Mutating a minibinder against a DUF1508 protein

The target was a DUF1508 domain-containing protein from Pseudarthrobacter enclensis, or possibly just one domain of it. The site spanned several β-strands, nearby loops and a stretch of helix.

Target sequence: MAGHFELVPEPNKEFRVELVDGRGNVIATSIPFEDSTAAVAAISAFRSMAAVAPIRDNTGAAPGPRTRKPRQ

The 93-residue starting binder: SSLSRREKRELYALSFLFAGPGYRSARESPEVRALEREYASLIRRLVRRPSERLYERARSLNLELYRRFFGEPPPDPEGYVRRMREIIERIAS

Modelled complex:
Amino acid sequence: MAGHFELVPEPNKEFRVELVDGRGNVIATSIPFEDSTAAVAAISAFRSMAAVAPIRDNTGAAPGPRTRKPRQ
Amino acid sequence: SSLSRREKRELYALSFLFAGPGYRSARESPEVRALEREYASLIRRLVRRPSERLYERARSLNLELYRRFFGEPPPDPEGYVRRMREIIERIAS
């Protein structure tokens, strides 16, 4: 089952976005947007970034003293 | 000082919160909904004017909402919120 985004109405004519997995569980939610056009734009930005964002693995963070490559 | 359209879209996308198994039940609480609204307000303020005090508050709320939605803190709290800071700093600079 494929997941999807849902537009959820909120009080004061605002909208939130929920990301729903293929089993119907909400796995992510957004802050409210001032209208549905803004919410759709946020979904588009999220999808574009997610398509190209690399995985940053910090599960082994806190290495001991180590030599460093130049930076800056 | 205004964000480009692309930068605003990235900020909106990174305002998503993970919604764990307890999400629907947690949101029945007016207290949780108020925390969500405060978090959104802090993010909007931080994008316009960076502040370490507001950033620490936003980090705290992000983690508290996670705890409410999952019943426990994230396994790597610093990593979970690091993305939020990275985006805010890029946009604010």
């Amino acid at each position: 089952m494929a997941g999807h985004f849902e537009l959820v109405p909120e009080p004061n004519k605002e909208f939130r976005v929920e990301l729903v997995d293929g089993r119907g569980n909400v796995i992510a939610t957004s802050i409210p947007f001032e209208d549905s056009t803004a919410a759709v734009a946020a979904i588009s930005a999220f999808r574009s970034m997610a398509a190209v964002a690399p995985i940053r693995d910090n599960t082994g963070a806190a290495p001991g003293p180590r030599t460093r490559k130049p930076r800056q | 000082s205004s964000l480009s359209r692309r930068e605003k879209r990235e900020l909106y996308a990174l305002s998503f919160l993970f919604a764990g198994p307890g999400y629907r039940s947690a949101r029945e609480s007016p207290e949780v909904r108020a925390l969500e609204r405060e978090y959104a307000s802090l993010i909007r303020r931080l994008v316009r004017r960076p502040s370490e005090r507001l950033y620490e508050r936003a980090r705290s709320l992000n983690l508290e909402l996670y705890r409410r939605f999952f019943g426990e803190p994230p396994p790597d709290p610093e990593g979970y919120v690091r993305r939020m800071r990275e985006i805010i700093e890029r946009i604010a600079s």

All structures and outcomes here were computed, with each design judged at its predicted interface, and none was measured. Each mutant was made from the best design so far, called the parent. Mutations always refer to the binder. The starting design could not be placed reliably on the target, so its contacts were unknown.

Mutant 1. Three mutations came together: Tyr12 to Ile in the first helix, Ala19 to Phe in a loop, and Tyr23 to Asp in the second helix. Predicted binding was reduced. The mutant had no dependable placement either, and no single change could be blamed.

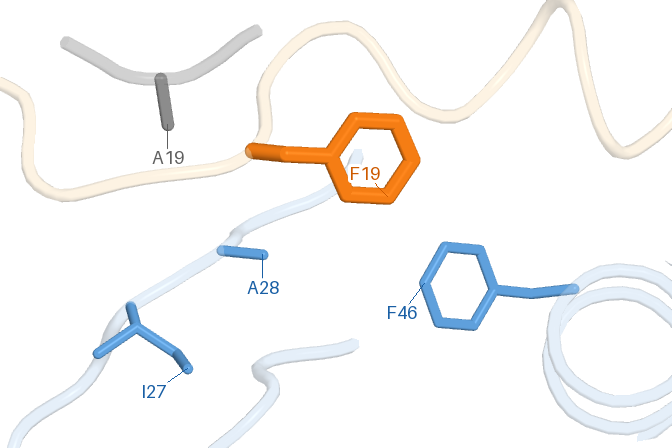
Ala19 to Phe near target Ile27, Ala28 and Phe46, with the old side chain gray, the new one orange and target residues blue. In every panel, a dashed line is a polar contact in that particular model; the discussion ignores those that don't recur across predictions.

Mutant 2. Ala19 to Pro was tried alone, and computed binding went down. Proline restricts a loop and has no backbone NH to donate, but without a trustworthy complex the cause stayed open.

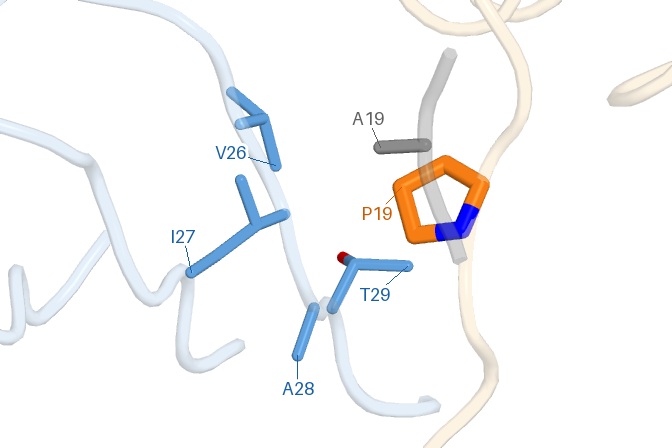
Ala19 to Pro beside target Val26 through Thr29.

Mutant 3. Tyr12 to Trp enlarged an aromatic ring, while Arg27 to Asp reversed a charge in the second helix. The pair was expected to reduce affinity. The binder's position remained uncertain, leaving no contacts to interpret.

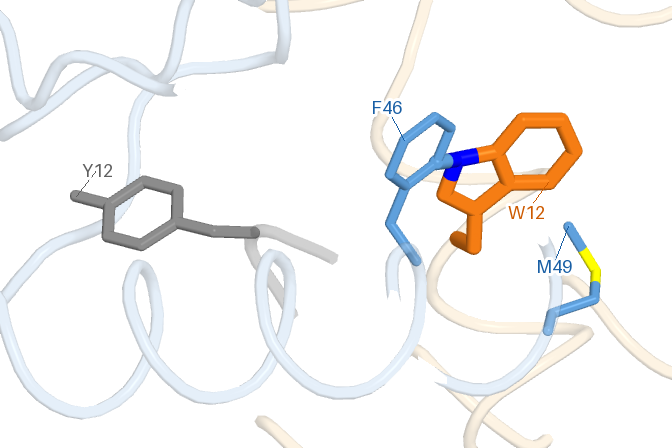
Tyr12 to Trp with target Phe46 and Met49.

Mutant 4. Ser15 to Val put a branched, nonpolar side chain in the first helix. Predicted binding fell, again without a credible binding mode to explain it.

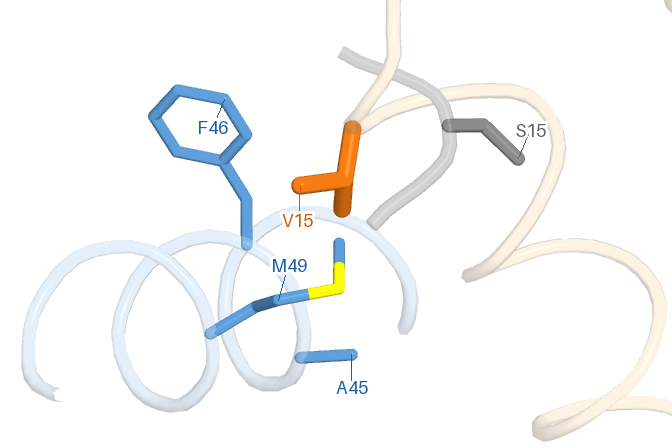
Ser15 to Val with target Ala45, Phe46 and Met49.

Mutant 5. Two loop mutations, Ala19 to Gln and Gly22 to Ala, joined Arg27 to Ile. Computed binding went down, and the complex stayed ill defined. So far, every design that replaced Ala19 had lost ground.

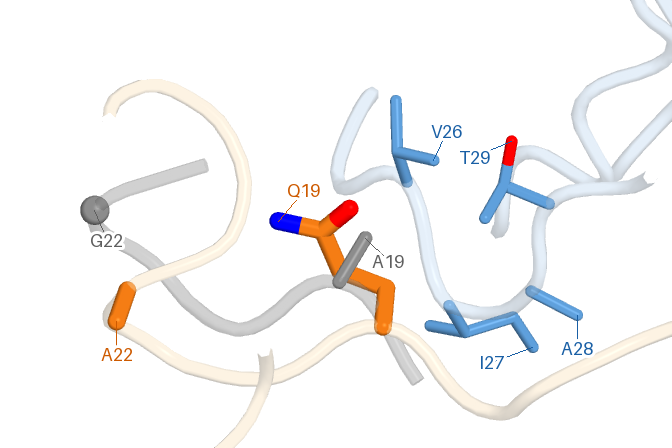
Ala19 to Gln and Gly22 to Ala near target Val26 through Thr29.

Mutant 6. Glu10 to Trp exchanged an acid in the first helix for a large aromatic. Predicted binding was essentially unchanged. The binder still had no settled position, and the parent was kept.

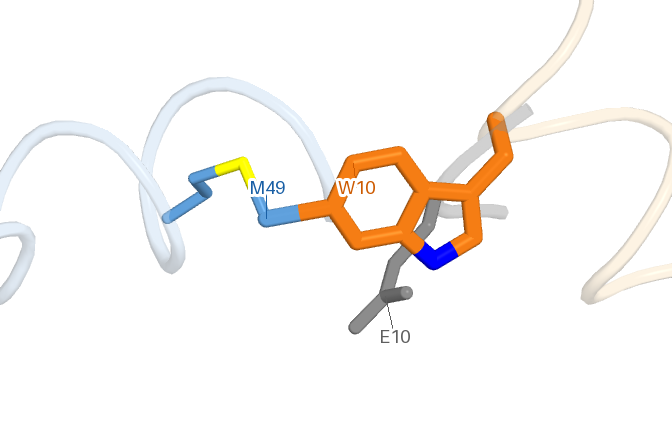
Glu10 to Trp with target Met49.

Mutant 7. Gly20 to Val, in a loop, was paired with Arg83 to Ile in the fifth helix. Together they were expected to reduce affinity. Valine may have constrained the loop, though the uncertain model could not show this.

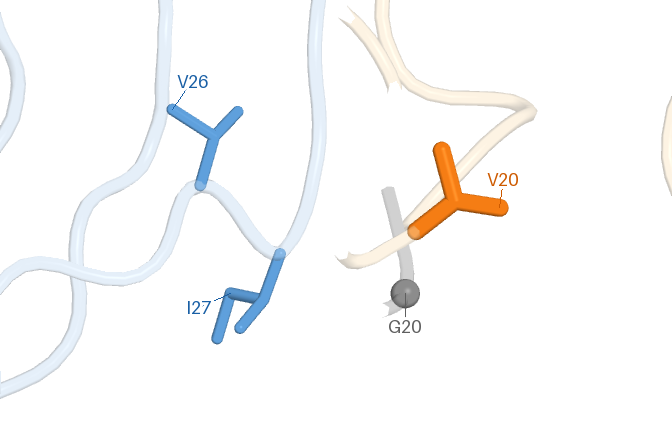
Gly20 to Val near target Val26 and Ile27.

Mutant 8. Leu17 to Arg placed a charge in the binder's strand, alongside Tyr23 to Met and Arg27 to Ile. Predicted binding was reduced, and no reliable interface emerged to say why.

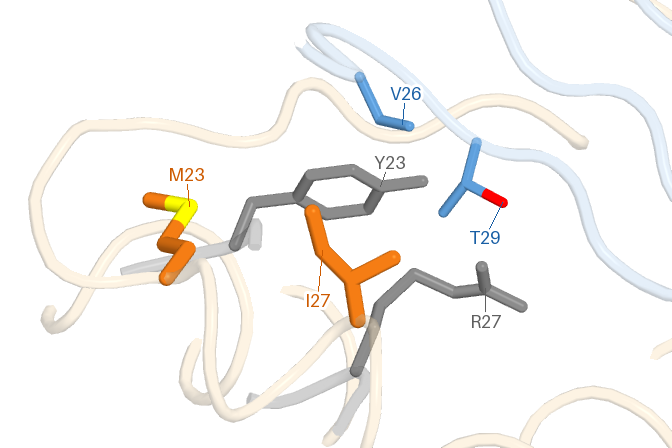
Tyr23 to Met and Arg27 to Ile with target Val26 and Thr29.

Mutant 9. The mutations were Arg5 to Pro in the first helix, Phe69 to Tyr in the fourth, and Ser93 to Gln at the C-terminus. Computed binding went up, and this became the parent. The binder now took a definite position on the target. Tyr69 only grazed target Thr29, while Pro5 and Gln93 made no consistent contact, so their contacts hardly explained the gain.

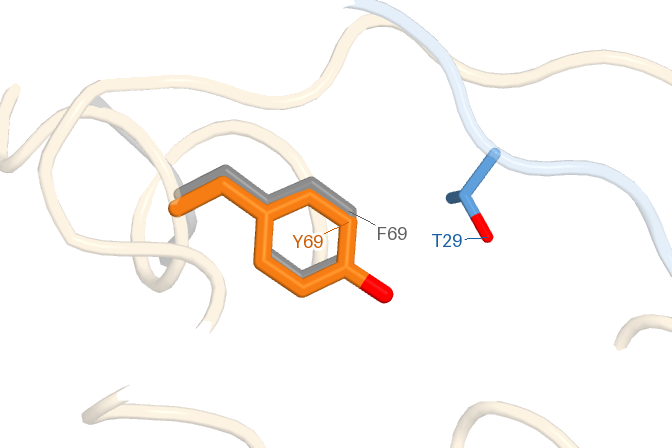
Phe69 to Tyr beside target Thr29.

Mutant 10. Leu17 to Val altered a strand residue whose backbone hydrogen-bonded to that of target Thr29. Tyr39 to Leu, in the third helix, replaced a ring resting on target Ile31. Predicted binding was improved, and both were carried forward.

Both contacts survived as the binder shifted. Binder Arg37 formed a salt bridge with target Glu14, binder Arg44 traded a hydrogen bond to the backbone of target Pro32 for a salt bridge with target Glu34, and binder Tyr69 settled against Thr29. Valine favors strands and leucine may have fitted Ile31 more compactly, but neither was tested alone.

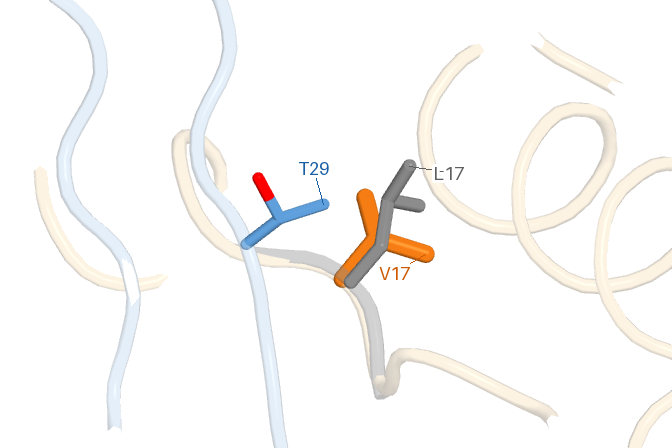
Leu17 to Val beside target Thr29.

Mutant 11. Ser15 to Leu enlarged a residue that lay against target Ile31 and Phe33 and shared a backbone hydrogen bond with Ile31. Computed binding went down sharply, and the defined binding mode was lost. Valine had also fared poorly here, suggesting that the close backbone approach left little room for a larger, nonpolar side chain.

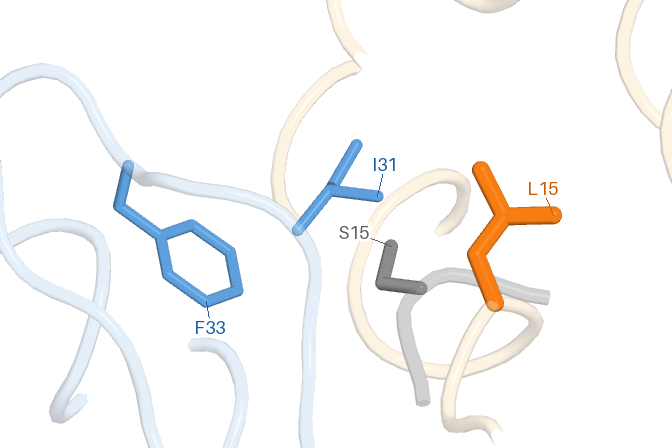
Ser15 to Leu with target Ile31 and Phe33.

Mutant 12. Phe18 to Val changed a strand residue that just brushed target Ile27 and Ala28. In the fifth helix, Ile91 to Asn replaced a side chain packed against target Gly3 and Leu19, and Ala92 to Lys replaced one with no regular partner. The set was expected to reduce affinity.

The binder moved, Asn91 lay against target Ser48 instead, and the salt bridge from binder Arg37 to target Glu14 disappeared. Val18 remained marginal and Lys92 found no partner. Losing the nonpolar packing at position 91 was a plausible cause, though not an isolated one.

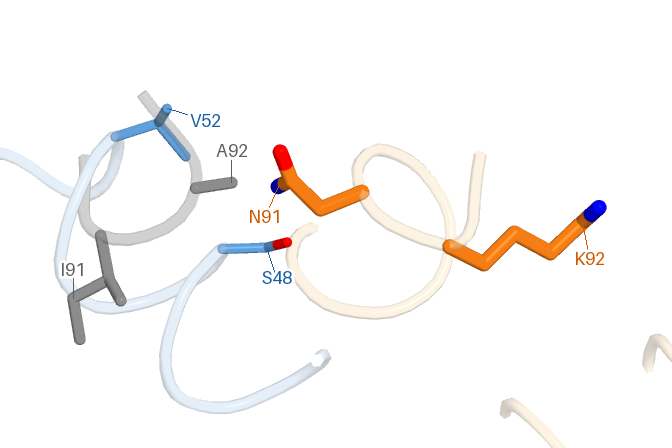
Ile91 to Asn and Ala92 to Lys with target Ser48 and Val52.

Mutant 13. Ala19 to Ser added a hydroxyl to a residue that sat against target Val26 and Ala28 and hydrogen-bonded backbone to backbone with target Ile27. Predicted binding was greatly reduced, and the binder could no longer be placed with confidence. Given the earlier losses with Pro and, in combinations, Phe and Gln, this spot probably needed a small, nonpolar residue with an ordinary backbone.

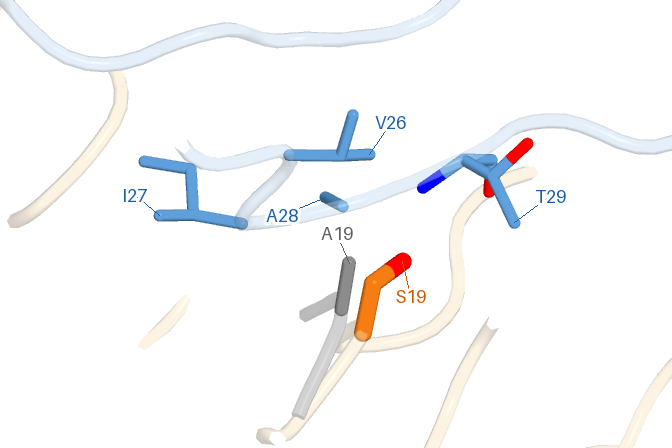
Ala19 to Ser beside target Val26 through Thr29.

Mutant 14. Tyr69 to Glu swapped the ring lying on target Thr29 for an acid. Computed binding dropped steeply, and the complex became uncertain. Glutamate probably could not cover the threonine as a ring did, and it may also have disturbed the binder's own packing.

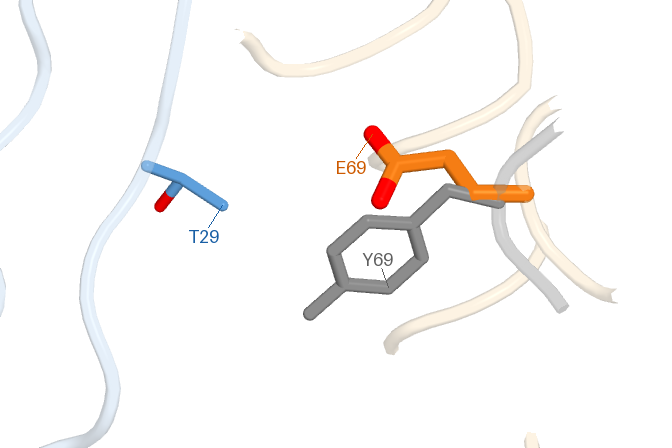
Tyr69 to Glu beside target Thr29.

Mutant 15. Arg6 to Glu reversed a charge in the first helix, at a position with no lasting target contact. It was expected to enhance affinity substantially, and the mutant became the parent.

Glu6 made no steady contact either, but the binder shifted. Its Arg9 and Tyr12 now packed against target Phe46, its Phe16 left that ring, and its Arg33 formed a salt bridge with target Glu10. The effect seemed indirect. An acid near a helix's N-terminus suits the helix dipole, and it may also have eased repulsion among the basic residues nearby.

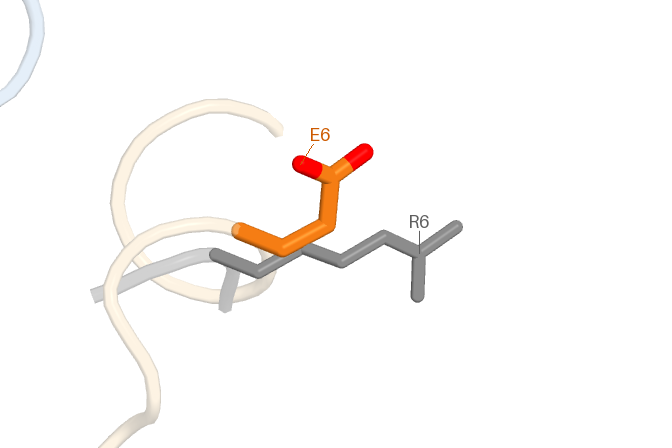
Arg6 to Glu, with no target residue near enough to be drawn.

Mutant 16. Arg9 to Phe replaced a side chain lying along target Ala45 and Phe46, and Ser60 to Glu changed a fourth-helix residue with no stable contact. Predicted binding was much reduced.

Phe9 touched target Phe46 and Met49, while Glu60 stayed unengaged. Binder Phe16 gained target Thr29 and Phe46, and binder Ile87 gained target Ile27. However, binder Ser15 lost target Phe33, binder Glu89 lost Phe46, and the salt bridge from binder Arg33 to target Glu10 broke. The new nonpolar contacts apparently did not repay these losses, whichever mutation caused them.

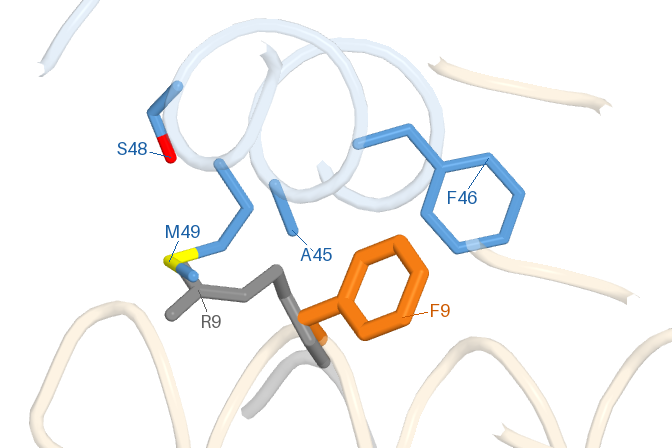
Arg9 to Phe with target Ala45, Phe46, Ser48 and Met49.

Mutant 17. Ala40 to Val enlarged a third-helix residue in contact with target Ile31. Computed binding went down. Val40 still met Ile31, and binder Glu36 reached target Pro32, but binder Tyr69 left target Thr29 and binder Ala92 lost its backbone hydrogen bond to target Arg47. The added bulk may have nudged the binder away from those contacts.

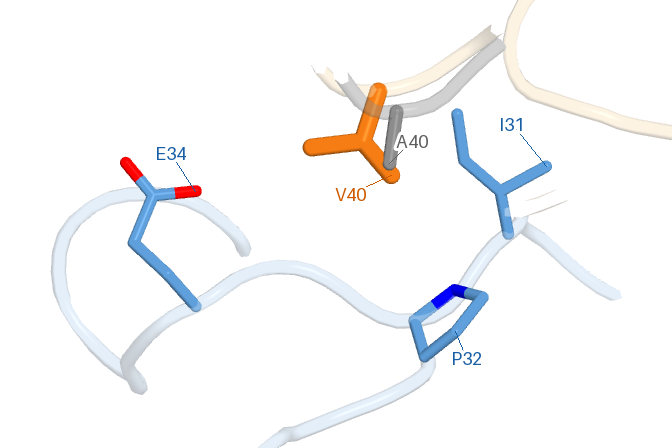
Ala40 to Val with target Ile31, Pro32 and Glu34.

Mutant 18. Ser2 to Gly, at a position without steady contacts, accompanied Phe18 to Val, where the ring skimmed target Ile27 and Ala28. The pair was expected to reduce affinity considerably. Contacts at both positions were unchanged. Elsewhere, binder Phe16 regained target Phe46, but binder Arg9 and Glu89 lost it, and binder Ile88 lost target Phe5. Phe18 may have been supporting the binder's own shape.

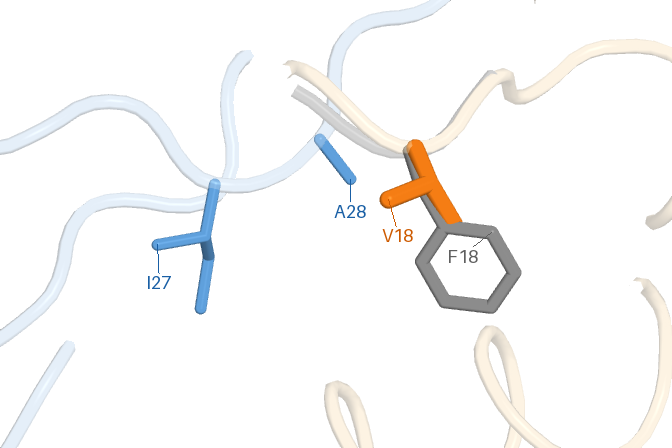
Phe18 to Val near target Ile27 and Ala28.

Mutant 19. Phe18 to Tyr added a hydroxyl to that same ring. Arg24 to His changed a second-helix residue in glancing contact with target Glu18 and Val26. Predicted binding fell a long way, and no reliable placement remained. Such light contacts did not explain the loss. A structural role for Phe18 would fit all its variants, but it was never mutated alone.

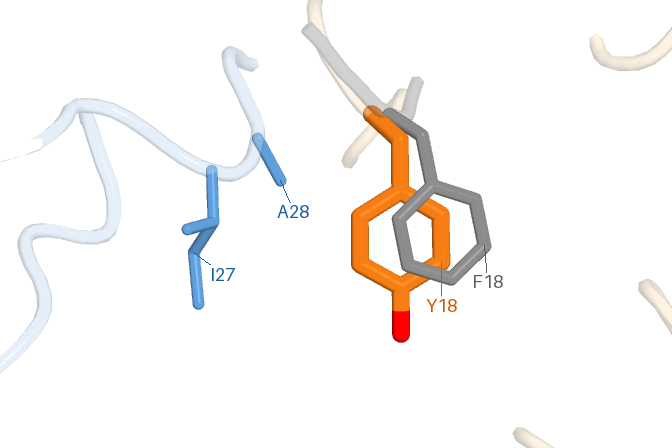
Phe18 to Tyr near target Ile27 and Ala28.

The best design was mutant 15, carrying Arg5 to Pro, Arg6 to Glu, Leu17 to Val, Tyr39 to Leu, Phe69 to Tyr and Ser93 to Gln. Its predicted binding was far better than the starting design's, and its interface was modelled with confidence.

Final sequence: SSLSPEEKRELYALSFVFAGPGYRSARESPEVRALERELASLIRRLVRRPSERLYERARSLNLELYRRYFGEPPPDPEGYVRRMREIIERIAQ

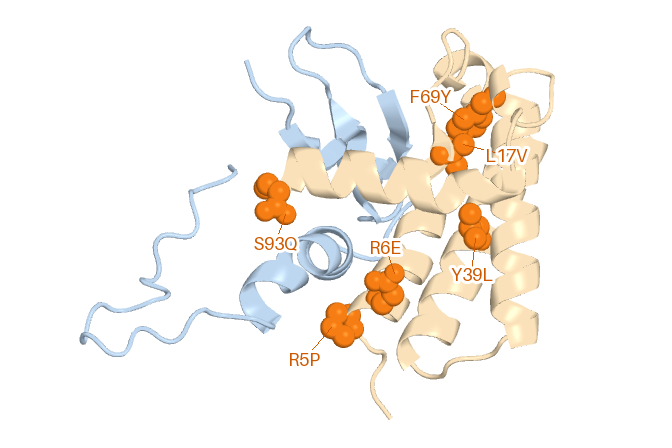
The final complex, with the target pale blue, the binder pale orange and side chains that differ from the start as orange spheres.

For this target, the predictions favored backbone pairing along an exposed strand. Binder Ser15, Val17 and Ala19 hydrogen-bonded to target Ile31, Thr29 and Ile27, respectively, with serine preferred at 15 and alanine at 19. Around them, binder Leu39 and the small Ala40 covered target Ile31, the ring of Tyr69 lay on Thr29, and Met84 met Ala28.

The models also favored nonpolar packing beside that strand. Target Phe46 was surrounded by binder Tyr12, Ile88 and the long side chains of Arg9, Arg85 and Glu89. Binder Ile88, Ile91 and Ala92 met target Phe5, while binder Phe16 lay on target Val17 and Leu19. Polar support came from binder Arg27 and Arg33 pairing with target Glu10, and from binder Tyr23 hydrogen-bonding to target Glu18. Away from the contacts, Glu was strongly preferred over Arg at binder position 6.

The predictions argued against extra bulk at binder positions 15 and 40, even a hydroxyl at 19, and an acid at 69. Less certainly, since these changes came in combinations, they also argued against replacing binder Arg9, Phe18 or Ile91.